The target is a DUF3994 domain-containing protein from Bacillus.

Target sequence: MKSKKLITLAIPVMLLGGCAMTQGSPKIEESSKAKATEQDKKSTSLKDNEKDIQRIRVLEEDYLQYMLDMEKDLVKRLIFNKDSIKYCQKGSKSREEVLVSIKDYMKVLDKIESIDAPSKYKEDHKEVLKAVSKYRESFEEVEKVFKKTDFSMEADKEVLEKADSKLSEGNRIWIPVFEKLKNESK

Starting binder sequence: RLSEVRKQLEELLEKAKKKGGPEFDEIASMIESILEDMDEVEDPDDEDDYESFLGILGALKRMFEFAEKQ

The predicted pose of the binder on its target:
Amino acid sequence: MKSKKLITLAIPVMLLGGCAMTQGSPKIEESSKAKATEQDKKSTSLKDNEKDIQRIRVLEEDYLQYMLDMEKDLVKRLIFNKDSIKYCQKGSKSREEVLVSIKDYMKVLDKIESIDAPSKYKEDHKEVLKAVSKYRESFEEVEKVFKKTDFSMEADKEVLEKADSKLSEGNRIWIPVFEKLKNESK
Amino acid sequence: RLSEVRKQLEELLEKAKKKGGPEFDEIASMIESILEDMDEVEDPDDEDDYESFLGILGALKRMFEFAEKQ
Repeated sequence: MKSKKLITLAIPVMLLGGCAMTQGSPKIEESSKAKATEQDKKSTSLKDNEKDIQRIRVLEEDYLQYMLDMEKDLVKRLIFNKDSIKYCQKGSKSREEVLVSIKDYMKVLDKIESIDAPSKYKEDHKEVLKAVSKYRESFEEVEKVFKKTDFSMEADKEVLEKADSKLSEGNRIWIPVFEKLKNESK
Repeated sequence: RLSEVRKQLEELLEKAKKKGGPEFDEIASMIESILEDMDEVEDPDDEDDYESFLGILGALKRMFEFAEKQ
């Protein structure tokens, strides 16, 4: 029997039917929603002197380490989203909780986009932003699946295949850029 | 190709387990989750899957190296 391709690291196709069938997420009393809209956070110490937490200036000597921190956060959110989808399919997480995990992943992408790279790394950062754009497109497709109230194996499969293709496009840019940055940051 | 990525992930997992502590245990947990996903791959020659797992391997290696320097 010909096996189906893994569409994305986050989403096994055969399990999505369970999550779609358990659409009734518990209505979380407003506090979760208020928390989701309140993103005025005090980052750790580095941000004390800057009022614009959305714009992050990074020095030449710090750029590689800062980008490695962003990669770490991105991978952690990717794995959390993948696991959230699995739990939703088993009925232990709601669709809304999966959507929150997608938004958390996209917040890391937003943070990368807010970086003001030093002149030495401006061109490399442009390549990073191209990969980020593809990752955002991928997760927007995943988001479409979980915003729906209906599950359609054929339609959702196509959307998830598109998400996987976009993720792969992003990886084709991300992988060589990070190898280049590692080699050049001496 | 995918088997090579799996082998490297397994080696990194063993290194993370030997290091121990909260940061390396977190890395180990992430590796274990990725290895579970690799068990679900039905076509080991799929280029998109290979690229995704290769990218994750690279990121996990960088995380491990960073944690060692802390």

All structures here are models, and each change's effect on binding is computed rather than measured.

## Candidate 1

What happens when the binder's loop residue Glu42 changes to Asp?

Prediction: Binding is essentially unchanged. Glu42 only grazes the target's Ser3 and Lys4, and the shorter Asp still brushes Lys4, so there seems little to lose. The starting design remains the reference.

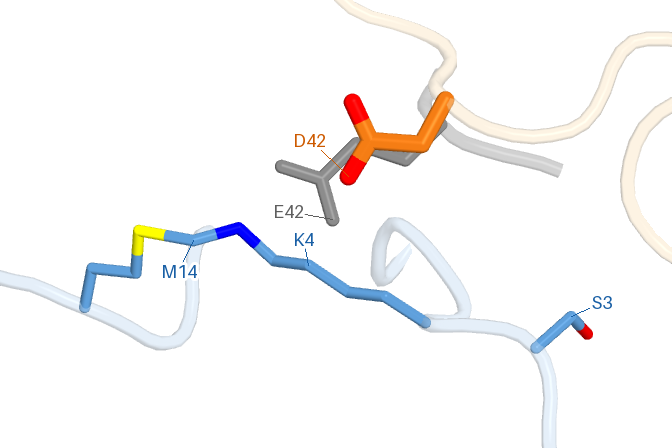
Glu42 to Asp near Ser3 and Lys4, with the old side chain gray, the new one orange and target residues blue. Here and below, any dashes link polar atoms that lie close in one sampled model; the text counts only contacts that most of the models share.

## Candidate 2

How does Ala59 to Gly, in the binder's third helix, fare?

Prediction: The modelled interaction gets weaker. Ala59 rests against the target's Glu71, whereas Gly makes no lasting contact, and the binder shifts position. Losing the methyl group probably loosens the fit, and glycine also tends to destabilize helices. Ala59 stays.

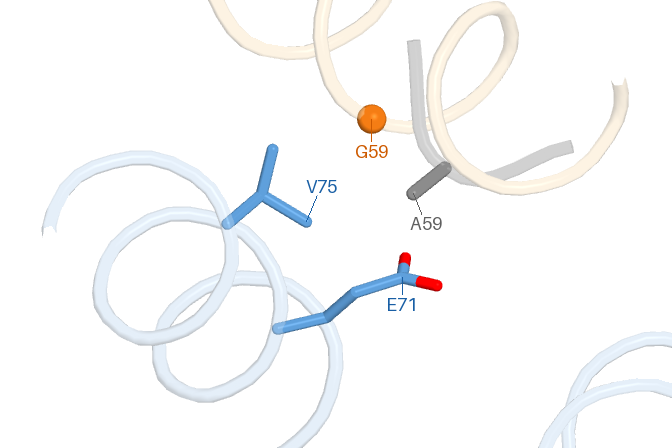
Ala59 to Gly, with target residues Glu71 and Val75.

## Candidate 3

What does reversing the loop's charge with Glu42 to Lys do?

Prediction: The candidate ranks level with the reference. Lys gives up the faint contacts with the target's Ser3 and Lys4. Since either charge serves, this position appears to contribute little, and Glu42 remains.

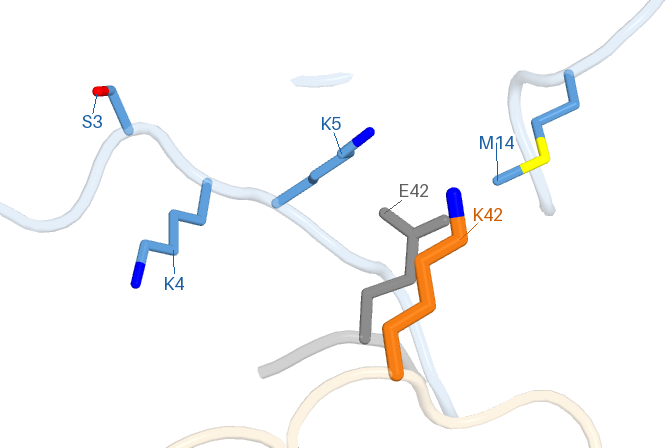
Glu42 to Lys, with target residues Ser3, Lys4 and Lys5.

## Candidate 4

What follows from Ser33 to Arg in the binder's second helix?

Prediction: Binding holds about steady. Ser33 hydrogen-bonds to the target's Lys82 and Asp83, while Arg lies against Ile79 and forms a salt bridge with Asp83. The binder shifts and loses contact with target Leu9, so gains and losses may cancel. The change is not kept.

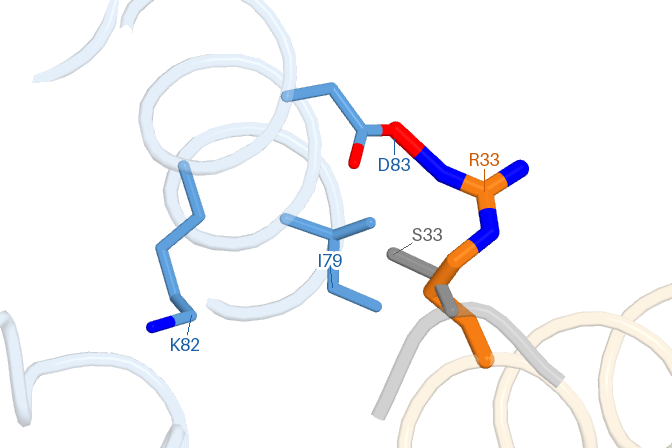
Ser33 to Arg, with target residues Ile79, Lys82 and Asp83.

## Candidate 5

How does the third helix respond to Arg62 to Lys?

Prediction: Predicted binding is much weaker. Arg62 touches the target's Leu68 and Phe178 and forms salt bridges with Glu71 and Glu179. With Lys, the binder cannot be placed reliably. The charge is the same, so arginine's reach and broad, hydrogen-bonding tip probably matter. Arg62 stays.

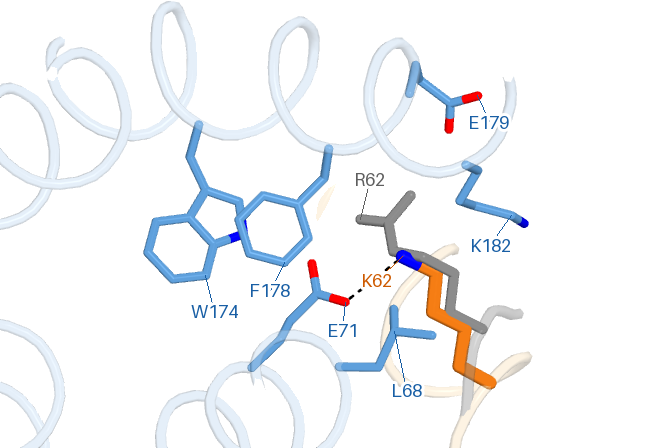
Arg62 to Lys, with target residues Leu68, Glu71, Phe178 and Glu179.

## Candidate 6

What is the effect of Glu51 to Trp, early in the third helix?

Prediction: This change is predicted to improve binding greatly. Glu51 forms a salt bridge with the target's Arg172. Trp instead spreads across Ser168, Asn171, Arg172 and Ile175, with a backbone hydrogen bond to Asn171. The binder's Leu54, Ile56 and Ala59 also gain nonpolar contacts. Burying this broad surface seems worth more than the exposed charge pair. This candidate becomes the reference.

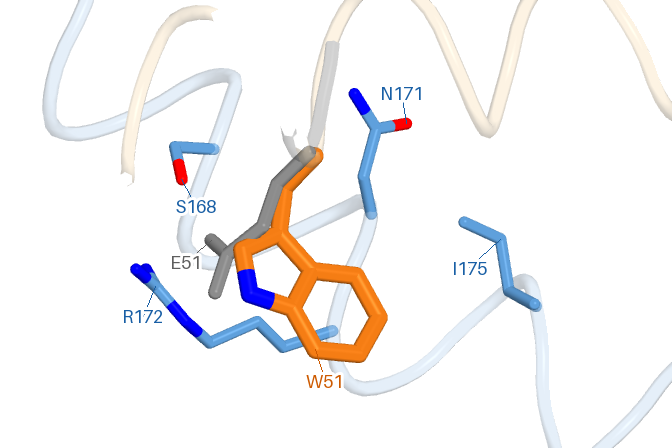
Glu51 to Trp, with target residues Ser168, Asn171, Arg172 and Ile175.

## Candidate 7

One turn along that helix, what does Leu54 to Tyr do?

Prediction: The candidate ranks far worse. Both side chains touch the target's Ile175, but with Tyr the binder's Ala59 loses target Val75, and its Met63 loses Lys76. The bulkier ring may disturb how the helix sits, though the contacts do not fully explain so large a drop. Leu54 stays.

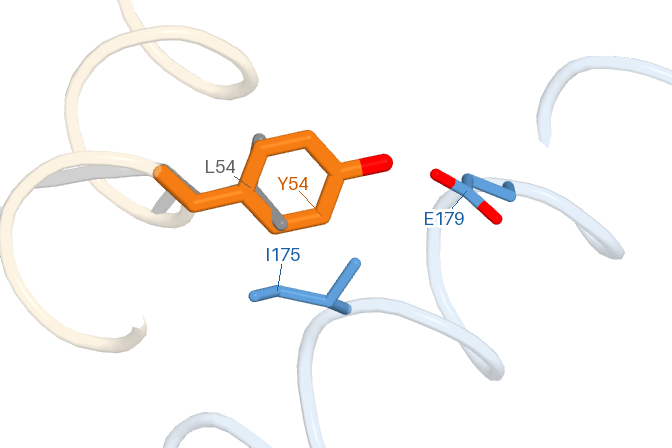
Leu54 to Tyr, with target residues Ile175 and Glu179.

## Candidate 8

Near the end of the third helix, how does Phe66 to Gln compare?

Prediction: The modelled interaction gets stronger. Phe66 lies against the target's Gln65 and Lys72, whereas Gln touches Leu68 and hydrogen-bonds to Asp69. This largely polar patch probably suits an amide better than an aromatic ring. Gln66 joins Trp51 in the reference.

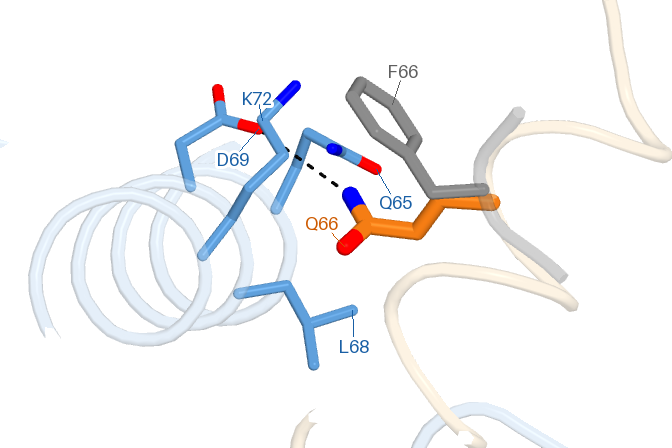
Phe66 to Gln, with target residues Gln65, Leu68, Asp69 and Lys72.

## Candidate 9

What comes of Glu47 to Lys at the start of the third helix?

Prediction: There is no appreciable shift in binding. Glu47 pairs with the target's Arg172, while Lys merely skims Ser168 and Arg172. The binder's Asp46 also loses its salt bridge to target Lys5. These peripheral pairs appear dispensable. The reference keeps Glu47.

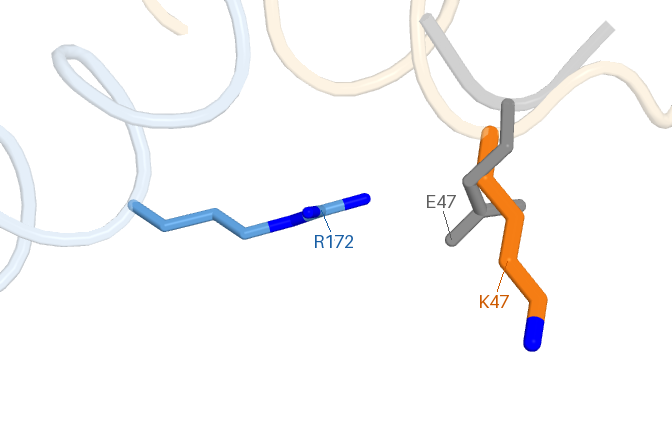
Glu47 to Lys, with target residue Arg172.

## Candidate 10

What does removing a charge from the second helix with Glu40 to Gln do?

Prediction: Predicted binding stays about the same. Glu40 forms a salt bridge with the target's Lys86, and Gln finds no stable partner. The bridge may add little because water competes for exposed charges. The reference is unchanged.

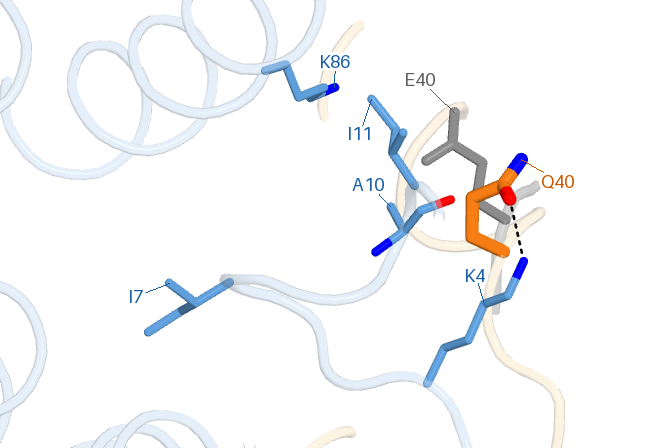
Glu40 to Gln, with target residues Ile7 and Lys86.

## Candidate 11

And what about Glu40 to Lys?

Prediction: This candidate also ties with the reference. The bridge to the target's Lys86 disappears, and Lys leans on target Ile7 instead. Negative, neutral and positive side chains fare alike, suggesting that charge matters little here. Glu40 remains.

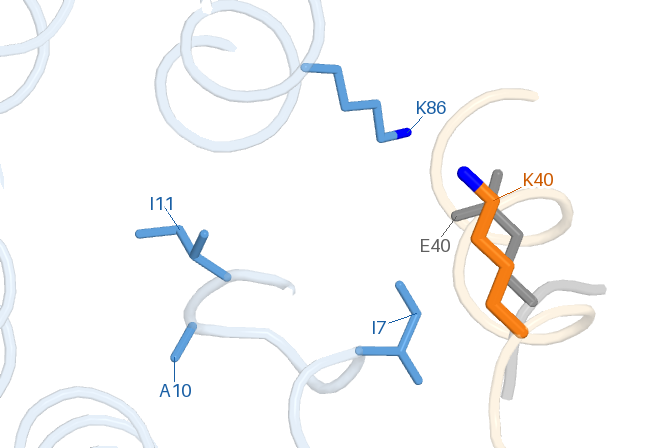
Glu40 to Lys, with target residues Ile7 and Lys86.

## Candidate 12

How does lengthening Asp37 to Glu, also in the second helix, turn out?

Prediction: The modelled interaction is about as strong as before. Asp37 bridges to the target's Lys82 and Lys86, while Glu holds only Lys82. That pairing may be enough, or a new contact between binder Leu60 and target Ile79 may compensate. Asp37 is retained.

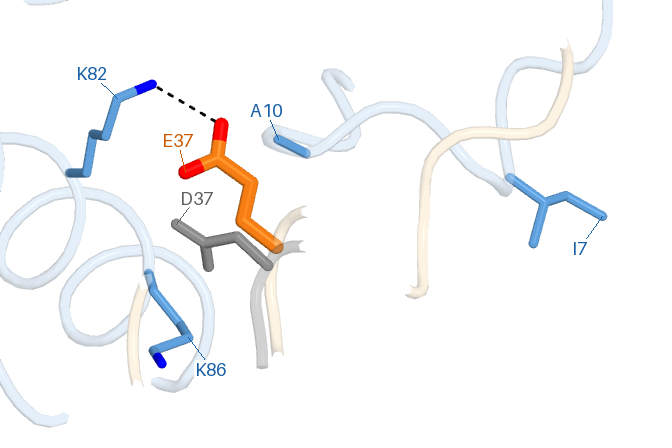
Asp37 to Glu, with target residues Lys82 and Lys86.

## Candidate 13

In the middle of the third helix, what does Gly55 to Phe do?

Prediction: Predicted binding is stronger. Gly55 hardly reaches the target's Asn171 and Ile175, whereas Phe nestles among Val75, Leu78, Asn171, Trp174 and Ile175. The ring appears to fill a mostly hydrophobic hollow between target helices that glycine leaves empty. The reference now carries Phe55 as well.

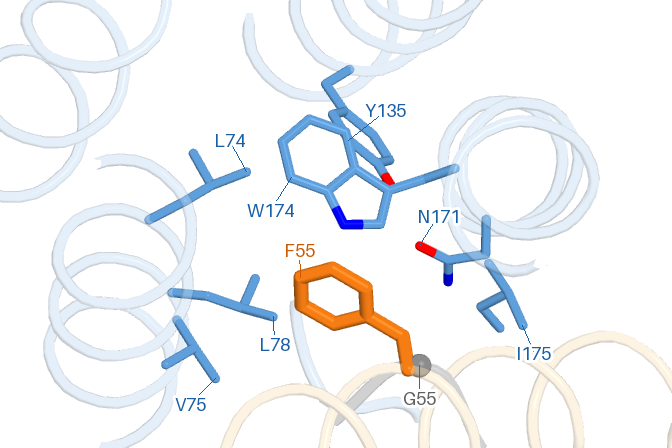
Gly55 to Phe, with target residues Val75, Leu78, Asn171, Trp174 and Ile175.

## Candidate 14

What results from Lys61 to Gln in the same helix?

Prediction: The ranking scarcely moves. Neither side chain keeps contact with the target, which probably explains why the charge can go without consequence. Lys61 remains.

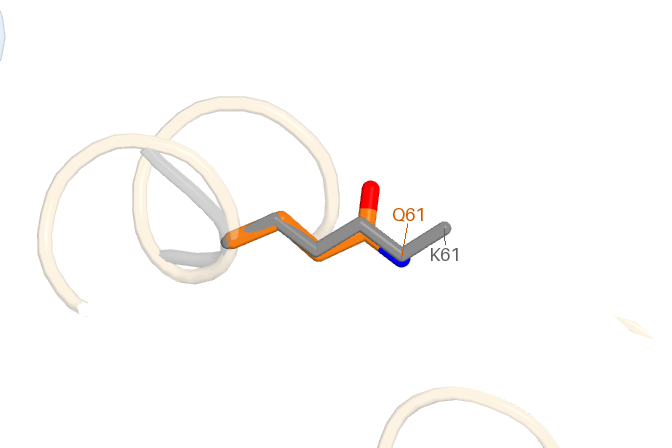
Lys61 to Gln, with no target residue close enough to show.

## Candidate 15

How does Asp39 to Ala, in the second helix, fare?

Prediction: Binding is preserved. Neither Asp nor Ala engages the target, so this position seems to lie outside the interface. The change is not carried forward.

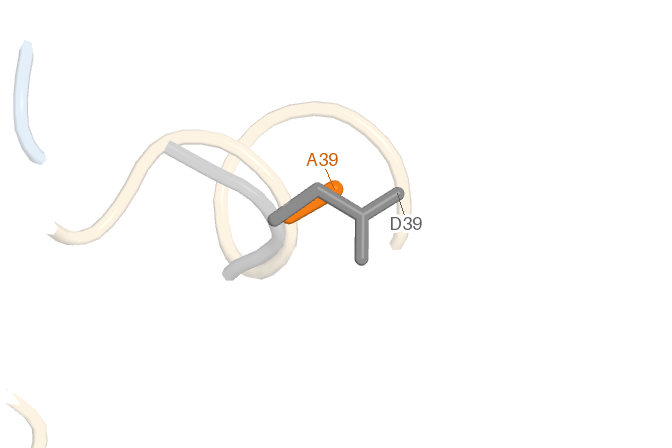
Asp39 to Ala, with no target residue close enough to show.

## Candidate 16

What does Asp49 to Lys, early in the third helix, do?

Prediction: The candidate ranks about the same as the reference. Asp49 only brushes the target's Lys5, Ile7 and Thr8, while Lys forms a salt bridge with Asp164. The new pair brings no clear gain, perhaps because it sits at the interface's edge. Asp49 stays.

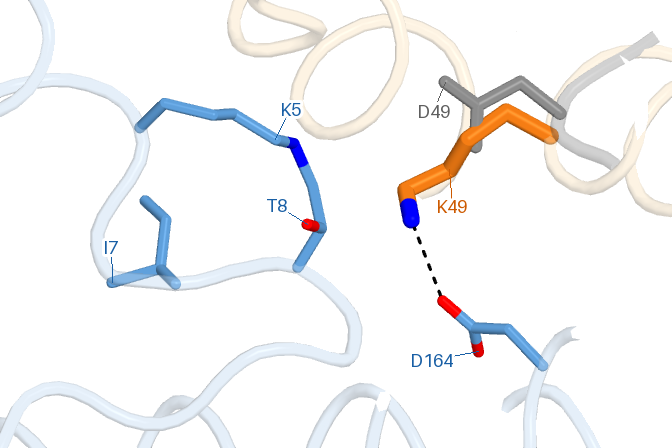
Asp49 to Lys, with target residues Lys5, Ile7, Thr8 and Asp164.

## The resulting design

The best design is candidate 13, which combines Glu51 to Trp, Phe66 to Gln and Gly55 to Phe. Its predicted binding is much stronger than the starting design's, and its interface is modelled with confidence.

Final binder sequence: RLSEVRKQLEELLEKAKKKGGPEFDEIASMIESILEDMDEVEDPDDEDDYWSFLFILGALKRMFEQAEKQ

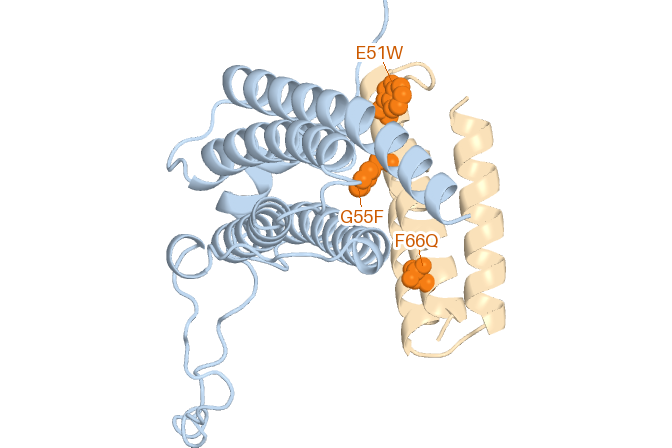
The final complex, with the target pale blue, the binder pale orange and the changed side chains as orange spheres.

## What the predictions favor

The predictions favor a binder whose third helix covers the target's surface around Val75, Leu78, Asn171, Trp174 and Ile175. Large aromatics suit binder positions 51 and 55, with Trp lying across Arg172 and Ile175 and Phe filling the neighboring hollow. Leu suits position 54, and Ala at 59 fits against target Glu71 and Val75. Farther along, the preference turns polar: Arg at 62 pairs with target Glu71, and Gln at 66 hydrogen-bonds to target Gln65 in the final model.

The second helix adds contacts from Met30 and Ile34 to target Ile79, though neither is varied here, and from Ser33 and Asp37 to the area around target Lys82.

The substitutions to avoid are Lys at 62, Tyr at 54 and Gly at 59. Changing the charge at binder positions 39, 40, 42, 47, 49 or 61 makes little predicted difference, so well-fitted side chains at the center appear to matter more than extra salt bridges at the rim.